# Reading a nanobody interface on a DUF4258 protein

An arginine stands out in this binding site, offering a charged tip for hydrogen bonds and a long stem for nonpolar contact. It belongs to the target, a DUF4258 domain-containing protein from Candidatus Giovannonibacteria. All structures here are computer models, and each verdict on binding is predicted from the modeled interface rather than measured.

Target sequence: MDYELTRHAKERMTERRISEKLLESAILHPNKLLYDEKDKIMFKKLYAGDKRLLIVVAERAKNNLKIITIIDTSKPEEYL

Starting nanobody: EVQLVESGGGLVQAGGSLRLSCVASGIGANIEAMAWYRQPPGNERDWVATIVGDKIKYADSVKGRFTVSRDNAKNTLYLQMNSLEPEDTATYYCWDIKRIIWGQGTLVTVSS

A model of the two together, with the target as the first chain:
């Protein structure tokens, strides 16, 4: 599967030390997914022993998934 | 262009089994990279399982009870659900990972 990382998403991943492997796992098998009918998608993935949550914010593009940004939080219970 | 249609949902008692189907149709349809999700009433969609090529992964809550399989000749993805519990009650969706499309869902109700 091909996805496109925006420059903003790449910068956020670097700032938060999120690997592309973790990003891919969040896209392929998230714990939860929120789908907006305007083609906005939020993939929610628990990691680090379920103590942290990665939220991948994406849009459906014509031929692929466009990753707009990521959110990384230590309070997964507030977002699940 | 590509459409996904789920079926096989229904009412079943706890401990029972159901098999869901997801048929992919349209030009260029295939089931190489697919997932199952479920949406309990009033909640977000929970991931159930993902199949990409020969690799299959399951959510912990269904591991050992649910099995994903596919029939490439029929462009059909299956979810075999055994030992069903009331907490499995949800609308089940298949998801085409590459095309970012959903089916319309099939309702599974597990009664105690």
């Amino acid at each position: 599967m091909d996805y496109e990382l925006t420059r903003h998403a790449k910068e956020r991943m670097t700032e938060r030390r999120i690997s592309e492997k973790l990003l891919e796992s969040a896209i392929l098998h998230p714990n939860k997914l929120l789908y907006d009918e305007k083609d906005k998608i939020m993939f929610k993935k628990l990691y680090a022993g379920d103590k942290r949550l990665l939220i991948v914010v994406a849009e459906r593009a014509k031929n692929n998934l466009k990753i707009i940004t990521i959110i990384d939080t230590s309070k997964p219970e507030e977002y699940l | 262009e590509v459409q996904l249609v789920e079926s096989g949902g229904g009412l079943v008692q706890a401990g029972g089994s159901l098999r869901l189907s997801c048929v992919a149709s349209g030009i260029g349809a295939n089931i190489e990279a697919m997932a199952w999700y479920r949406q309990p009433p009033g909640n977000e969609r929970d991931w159930v399982a993902t199949i990409v090529g020969d690799k299959i992964k399951y959510a912990d809550s269904v591991k050992g009870r649910f099995t994903v399989s596919r029939d490439n000749a029929k462009n059909t993805l299956y979810l075999q659900m055994n030992s069903l519990e009331p907490e499995d009650t949800a609308t089940y969706y298949c998801w085409d990972i590459k095309r970012i499309i959903w089916g319309q869902g099939t309702l599974v109700t597990v009664s105690s």

Numbering runs sequentially along each chain, without an antibody scheme. The nanobody's framework lies along the target strand around Leu33, while its CDR3 loop meets that arginine, Arg60, and the target's Met1 and Leu28. Every mutation is in the nanobody, and each variant is compared with the parent, the best design so far.

## CDR1 and CDR2, with CDR3 position 100

What does Ala33Leu do in CDR1? Predicted binding is stronger. Alanine has no steady contact, whereas leucine reaches target Met1, probably burying some nonpolar surface. This variant becomes the parent.

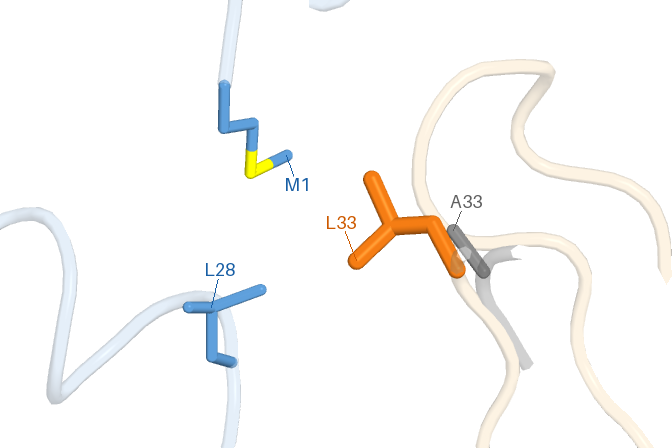
Ala33Leu near target Met1 and Leu28, with the old side chain gray, the new one orange and target residues blue. Throughout, dashed lines are the polar contacts of just the one model drawn; the description keeps to bonds found in a majority of the models.

How does Glu32Asp fare together with Ile100Ala? The pair badly underperforms in silico and is dropped. In the parent, Glu32 has no steady partner, while Ile100 touches target Arg60 and Leu65 and hydrogen-bonds to Arg60 through its backbone. The variant yields no reliable model of the complex, and this result alone cannot assign blame.

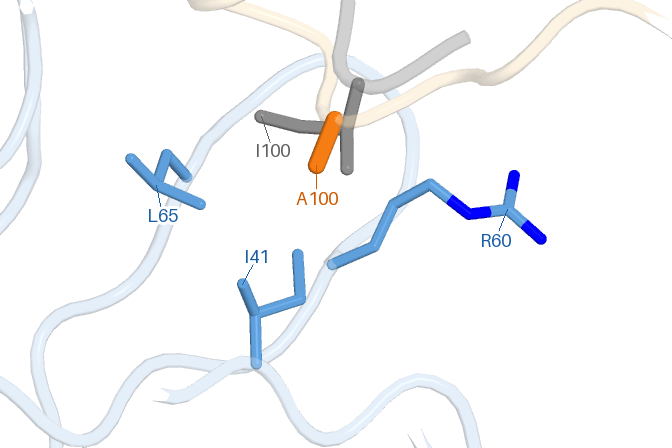
Ile100Ala near target Ile41, Arg60 and Leu65.

What if Ile100Ala is paired with Val52Tyr in CDR2? This combination is predicted to be helpful and is carried forward. Tyrosine reaches target Leu28, where valine had no steady contact. Ala100 still touches Arg60 but gives up the hydrogen bond and Leu65. Alanine is evidently acceptable here, which casts suspicion on Asp32 in the previous variant.

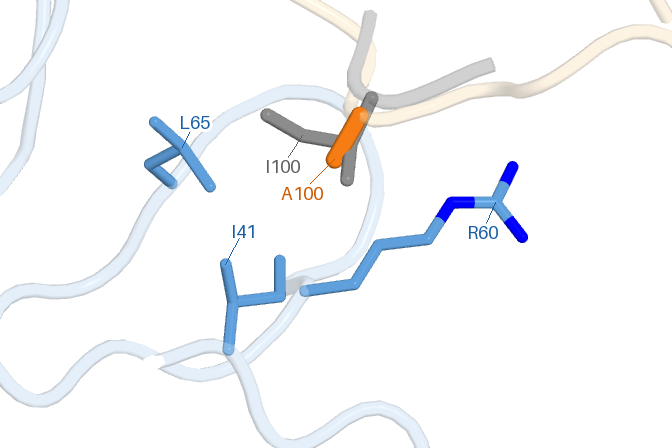
Ile100Ala beside target Ile41, Arg60 and Leu65.

## CDR3, from position 97 to 101

What happens with Ala100Tyr? Predicted binding is far weaker, so alanine stays. Its contact with target Arg60 gives way to a complex that cannot be modeled with confidence. A large ring tipped with a hydroxyl may be hard to accommodate here.

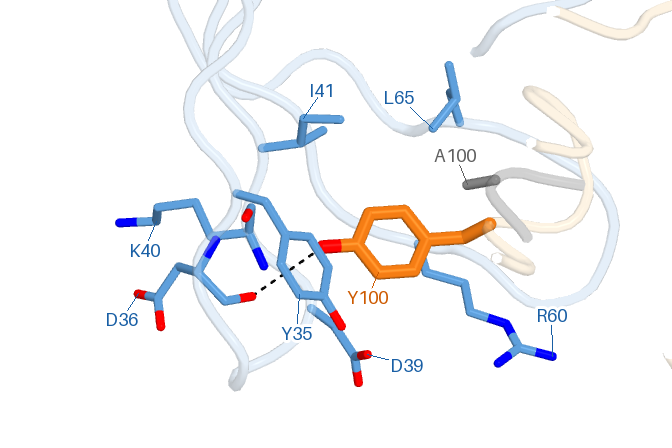
Ala100Tyr amid target residues including Tyr35, Asp39, Ile41, Arg60 and Leu65.

How do Ile97Arg and Arg99His perform together? They are predicted to be very harmful and are discarded. The parent's Ile97 rests against target Met1 and Leu28, and Arg99 makes a backbone hydrogen bond to Arg60. No dependable arrangement emerges for the variant. Placing a charge against nonpolar side chains is a plausible cause, though histidine could contribute.

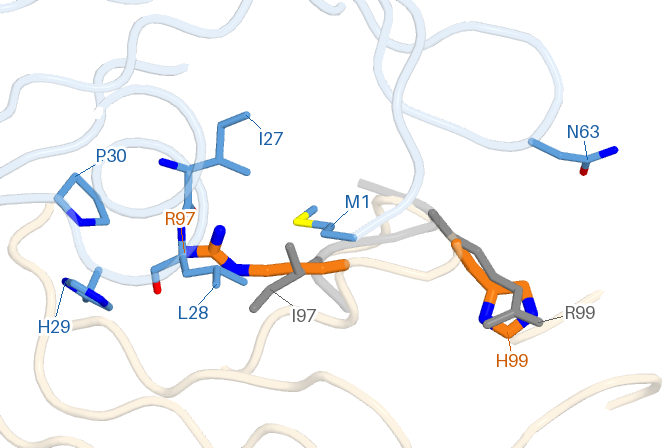
Ile97Arg and Arg99His laid onto the earlier design's pose, near target Met1, Leu28 and Asn63.

What about Arg99Leu with Ile101Pro? Predicted binding is about the same, and the parent stands. Leu99 trades the backbone hydrogen bond for contact with target Arg60, Asn63 and Leu65, while proline, like isoleucine, only grazes Arg60. Elsewhere, nanobody Leu33, Tyr52 and Trp95 pick up target Leu28, Met1 and Phe43 respectively, but Ala100 loses Arg60. Gains and losses may cancel.

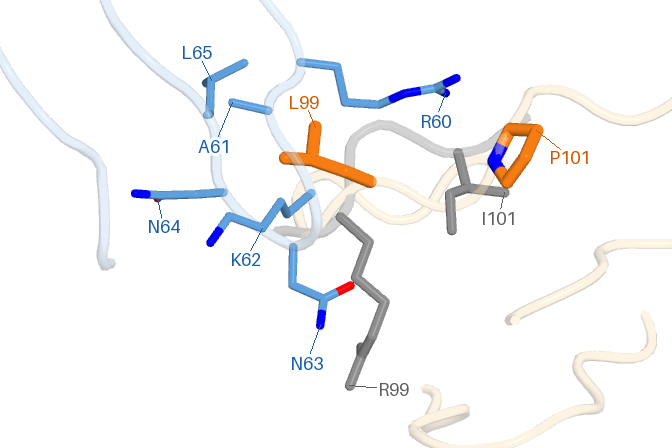
Arg99Leu and Ile101Pro near target Arg60, Asn63 and Leu65.

Where does Ile97Met lead? It underperforms in silico and is not kept. Methionine retains target Met1 and Leu28 and adds Ile27, so the contacts do not explain the decline. A longer, more flexible chain may suit this spot less well than a compact, branched one.

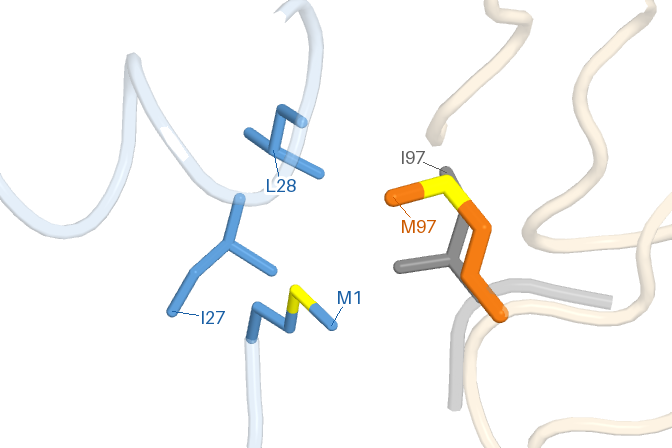
Ile97Met beside target Met1, Ile27 and Leu28.

## The Met1–Leu28 patch and the Arg60 side

What comes of Leu33Thr with Tyr52Lys? The pair is predicted to be harmless, without displacing the parent. Threonine loses target Met1 and only brushes Leu28. Lysine keeps tyrosine's contact with Leu28 and adds a salt bridge to target Glu24, which may offset that loss.

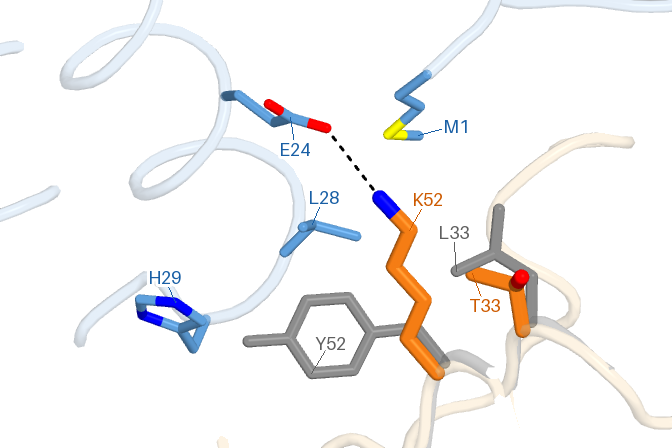
Tyr52Lys and Leu33Thr near target Met1, Glu24 and Leu28.

How does Leu33Asn combine with Ala100Phe? The variant runs level with the parent in silico and is set aside. Asn33 has no steady contact, and both it and Ile97 lose target Met1. Phe100 extends from Arg60 to Asn64 and Leu65, perhaps compensating. Since this ring fits, bulk alone is unlikely to explain the Tyr100 result; the hydroxyl may matter.

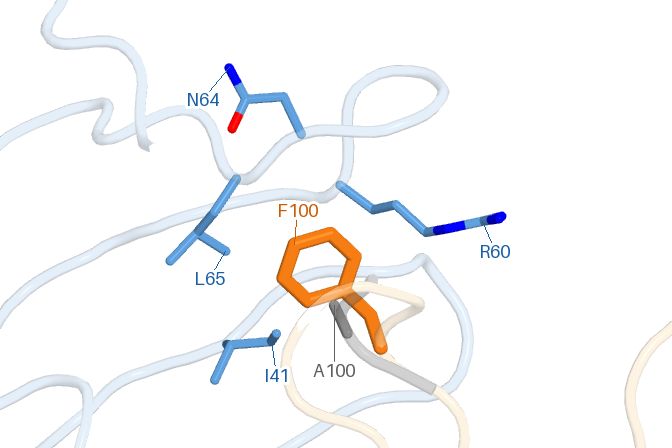
Ala100Phe near target Ile41, Arg60, Asn64 and Leu65.

What follows from Ile97Val with Ile101Trp? The variant outperforms the parent in silico and replaces it. Valine keeps target Met1 but releases Leu28, while nanobody Leu33 gains Leu28 and Tyr52 gains Met1. Tryptophan lies against Arg60, which isoleucine scarcely reached. Aromatic rings often suit arginine, but either mutation could account for the gain.

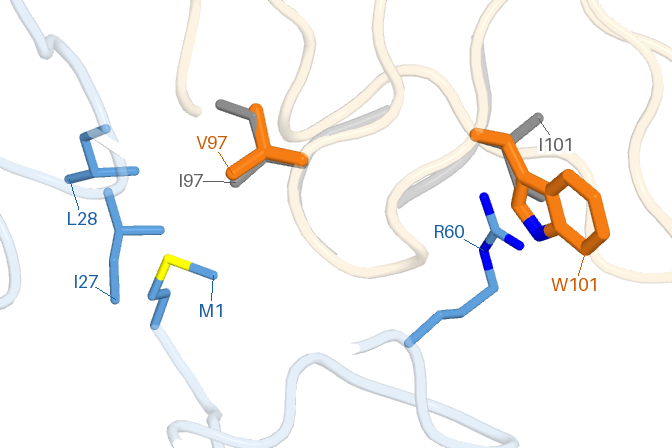
Ile97Val and Ile101Trp with target Met1, Ile27, Leu28 and Arg60.

What is the effect of Tyr52Phe with Lys57Tyr? Predicted binding is much weaker, and neither is retained. Position 52 still touches target Met1 and Leu28, and position 57 still touches His29, so the contacts offer no explanation. The missing hydroxyl at 52 or the exchange of a charge for a ring at 57 could be responsible.

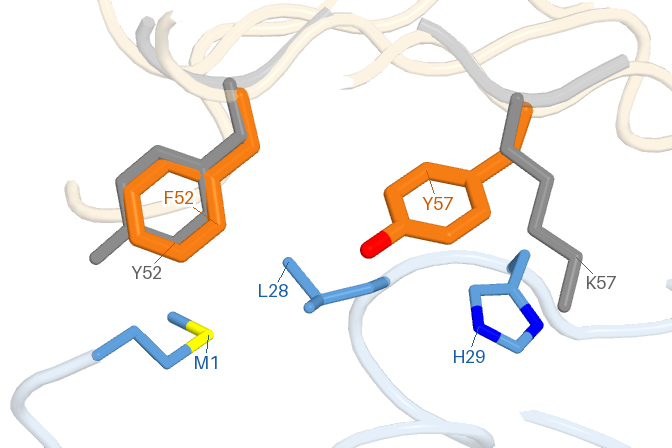
Tyr52Phe and Lys57Tyr beside target Met1, Leu28 and His29.

What does Ala100Ile, a return to the starting residue, do? It is predicted to be harmful, so alanine remains. In this parent, Ala100 both touches target Arg60 and hydrogen-bonds to it through the backbone. Isoleucine adds Ile41 and Leu65 but loses that bond, and nanobody Trp102 loses target Leu33. Branching close to the backbone may shift the loop unfavorably.

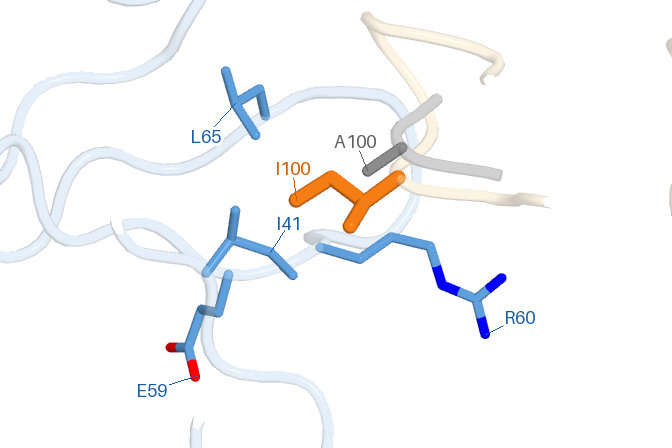
Ala100Ile near target Ile41, Glu59, Arg60 and Leu65.

## The CDR1 edge and the length of CDR3

How does Glu32Asn fare? Predicted binding barely changes, and the parent keeps glutamate. Neither residue has a steady target contact. Negative charge therefore seems unnecessary here, and the earlier collapse of the variant containing Asp32 remains unexplained.

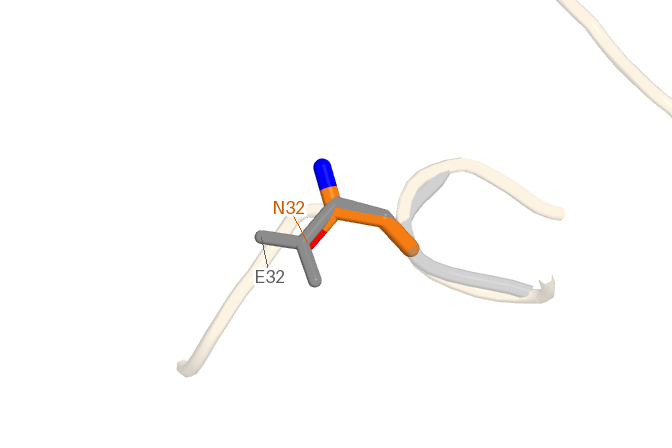
Glu32Asn, with no target residue close enough to be drawn.

What does Trp95Met do? Predicted binding is stronger, making this variant the parent. Tryptophan touches target Leu33, Ile41 and Phe43, while methionine keeps Leu33 and Phe43. The slimmer, flexible chain may settle more easily against these strands, even with less contact.

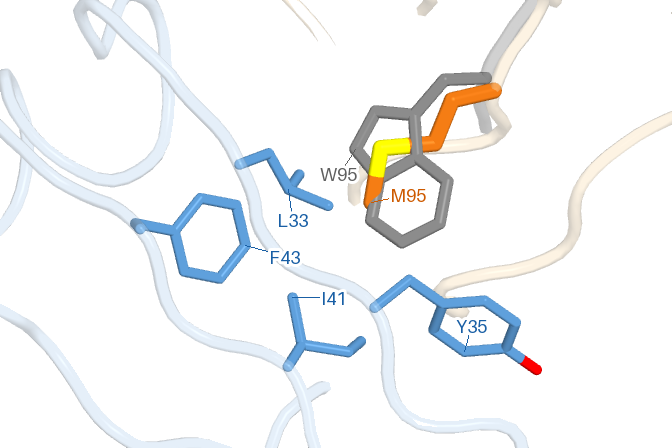
Trp95Met near target Leu33, Tyr35, Ile41 and Phe43.

What happens when Arg99Ser joins Trp101Glu? The pair underperforms severely in silico and is dropped. In the parent, the Arg99 backbone and Trp101 ring both engage target Arg60, but the variant has no trustworthy bound model. Glutamate might seem a natural partner for arginine, yet both mutations remove nonpolar surface, which may matter more.

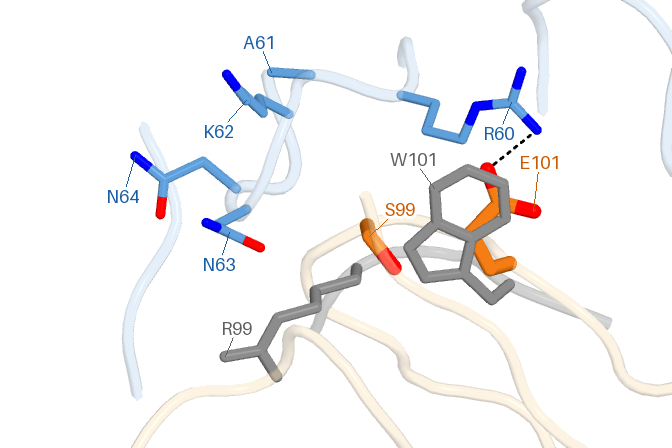
Arg99Ser and Trp101Glu near target Arg60, Lys62 and Asn63.

What about Trp101Ile? It is predicted to be harmless but no improvement, so tryptophan stays. Isoleucine also contacts target Arg60, although Ala100 loses its backbone hydrogen bond there. Neither the ring nor that bond seems essential, suggesting that Ile97Val contributed to the earlier joint gain.

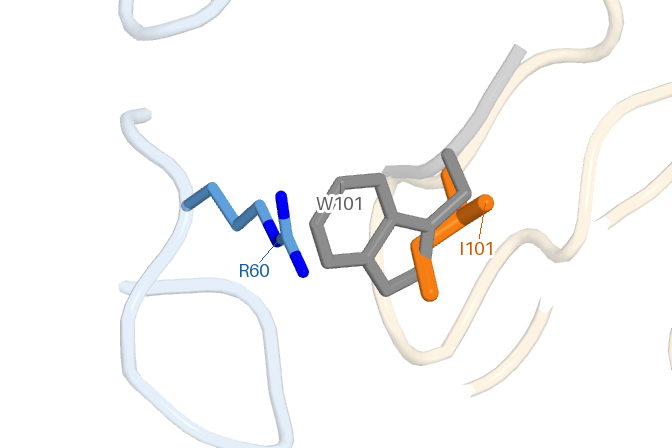
Trp101Ile beside target Arg60.

## The whole interface

The best design carries Ala33Leu, Val52Tyr, Trp95Met, Ile97Val, Ile100Ala and Ile101Trp. It far outperforms the starting nanobody in silico, and its interface is modeled with confidence.

Final sequence: EVQLVESGGGLVQAGGSLRLSCVASGIGANIELMAWYRQPPGNERDWVATIYGDKIKYADSVKGRFTVSRDNAKNTLYLQMNSLEPEDTATYYCMDVKRAWWGQGTLVTVSS

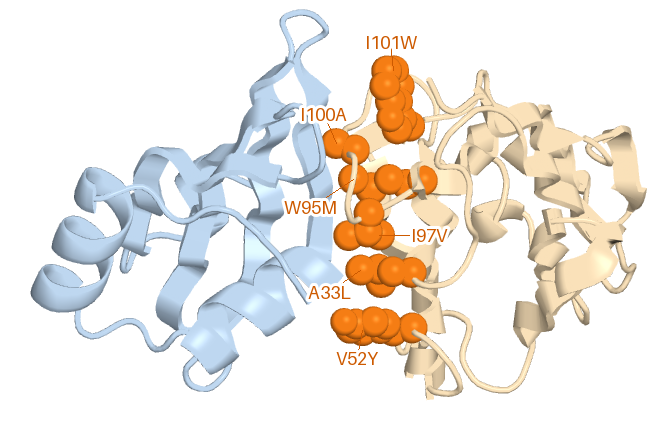
The final complex, with the target pale blue, the nanobody pale orange and side chains that differ from the start as orange spheres.

## What this target wants

The predictions favor nonpolar cover for target Met1 and Leu28, supplied by nanobody Leu33 and Tyr52. In the final model, Tyr52 also hydrogen-bonds to the Met1 backbone. Nearby, position 97 does best in a design with compact valine, although valine ends up without a steady contact. Against target Leu33 and Phe43, methionine at 95 is preferred to tryptophan.

Around target Arg60, the predictions favor alanine at 100 and a nonpolar residue, tryptophan or isoleucine, at 101. The backbones of nanobody Arg99 and Ala100 hydrogen-bond to Arg60, and Lys98 pairs backbones with target Leu65.

The framework contacts persist, though no variant tests them. Nanobody Arg45 and Trp47 pair backbones with target Leu33 and Asn31, Glu44 and Asp46 form salt bridges to target Lys44 and Lys32, and Tyr37 and Trp102 lie against target Leu33.

The predictions argue against methionine at 97 and tyrosine or isoleucine at 100. They also disfavor the pairs Asp32 with Ala100, Arg97 with His99, Phe52 with Tyr57, and Ser99 with Glu101. Avoid enlarging a side chain merely to add contacts, since fit appears to matter more on this surface.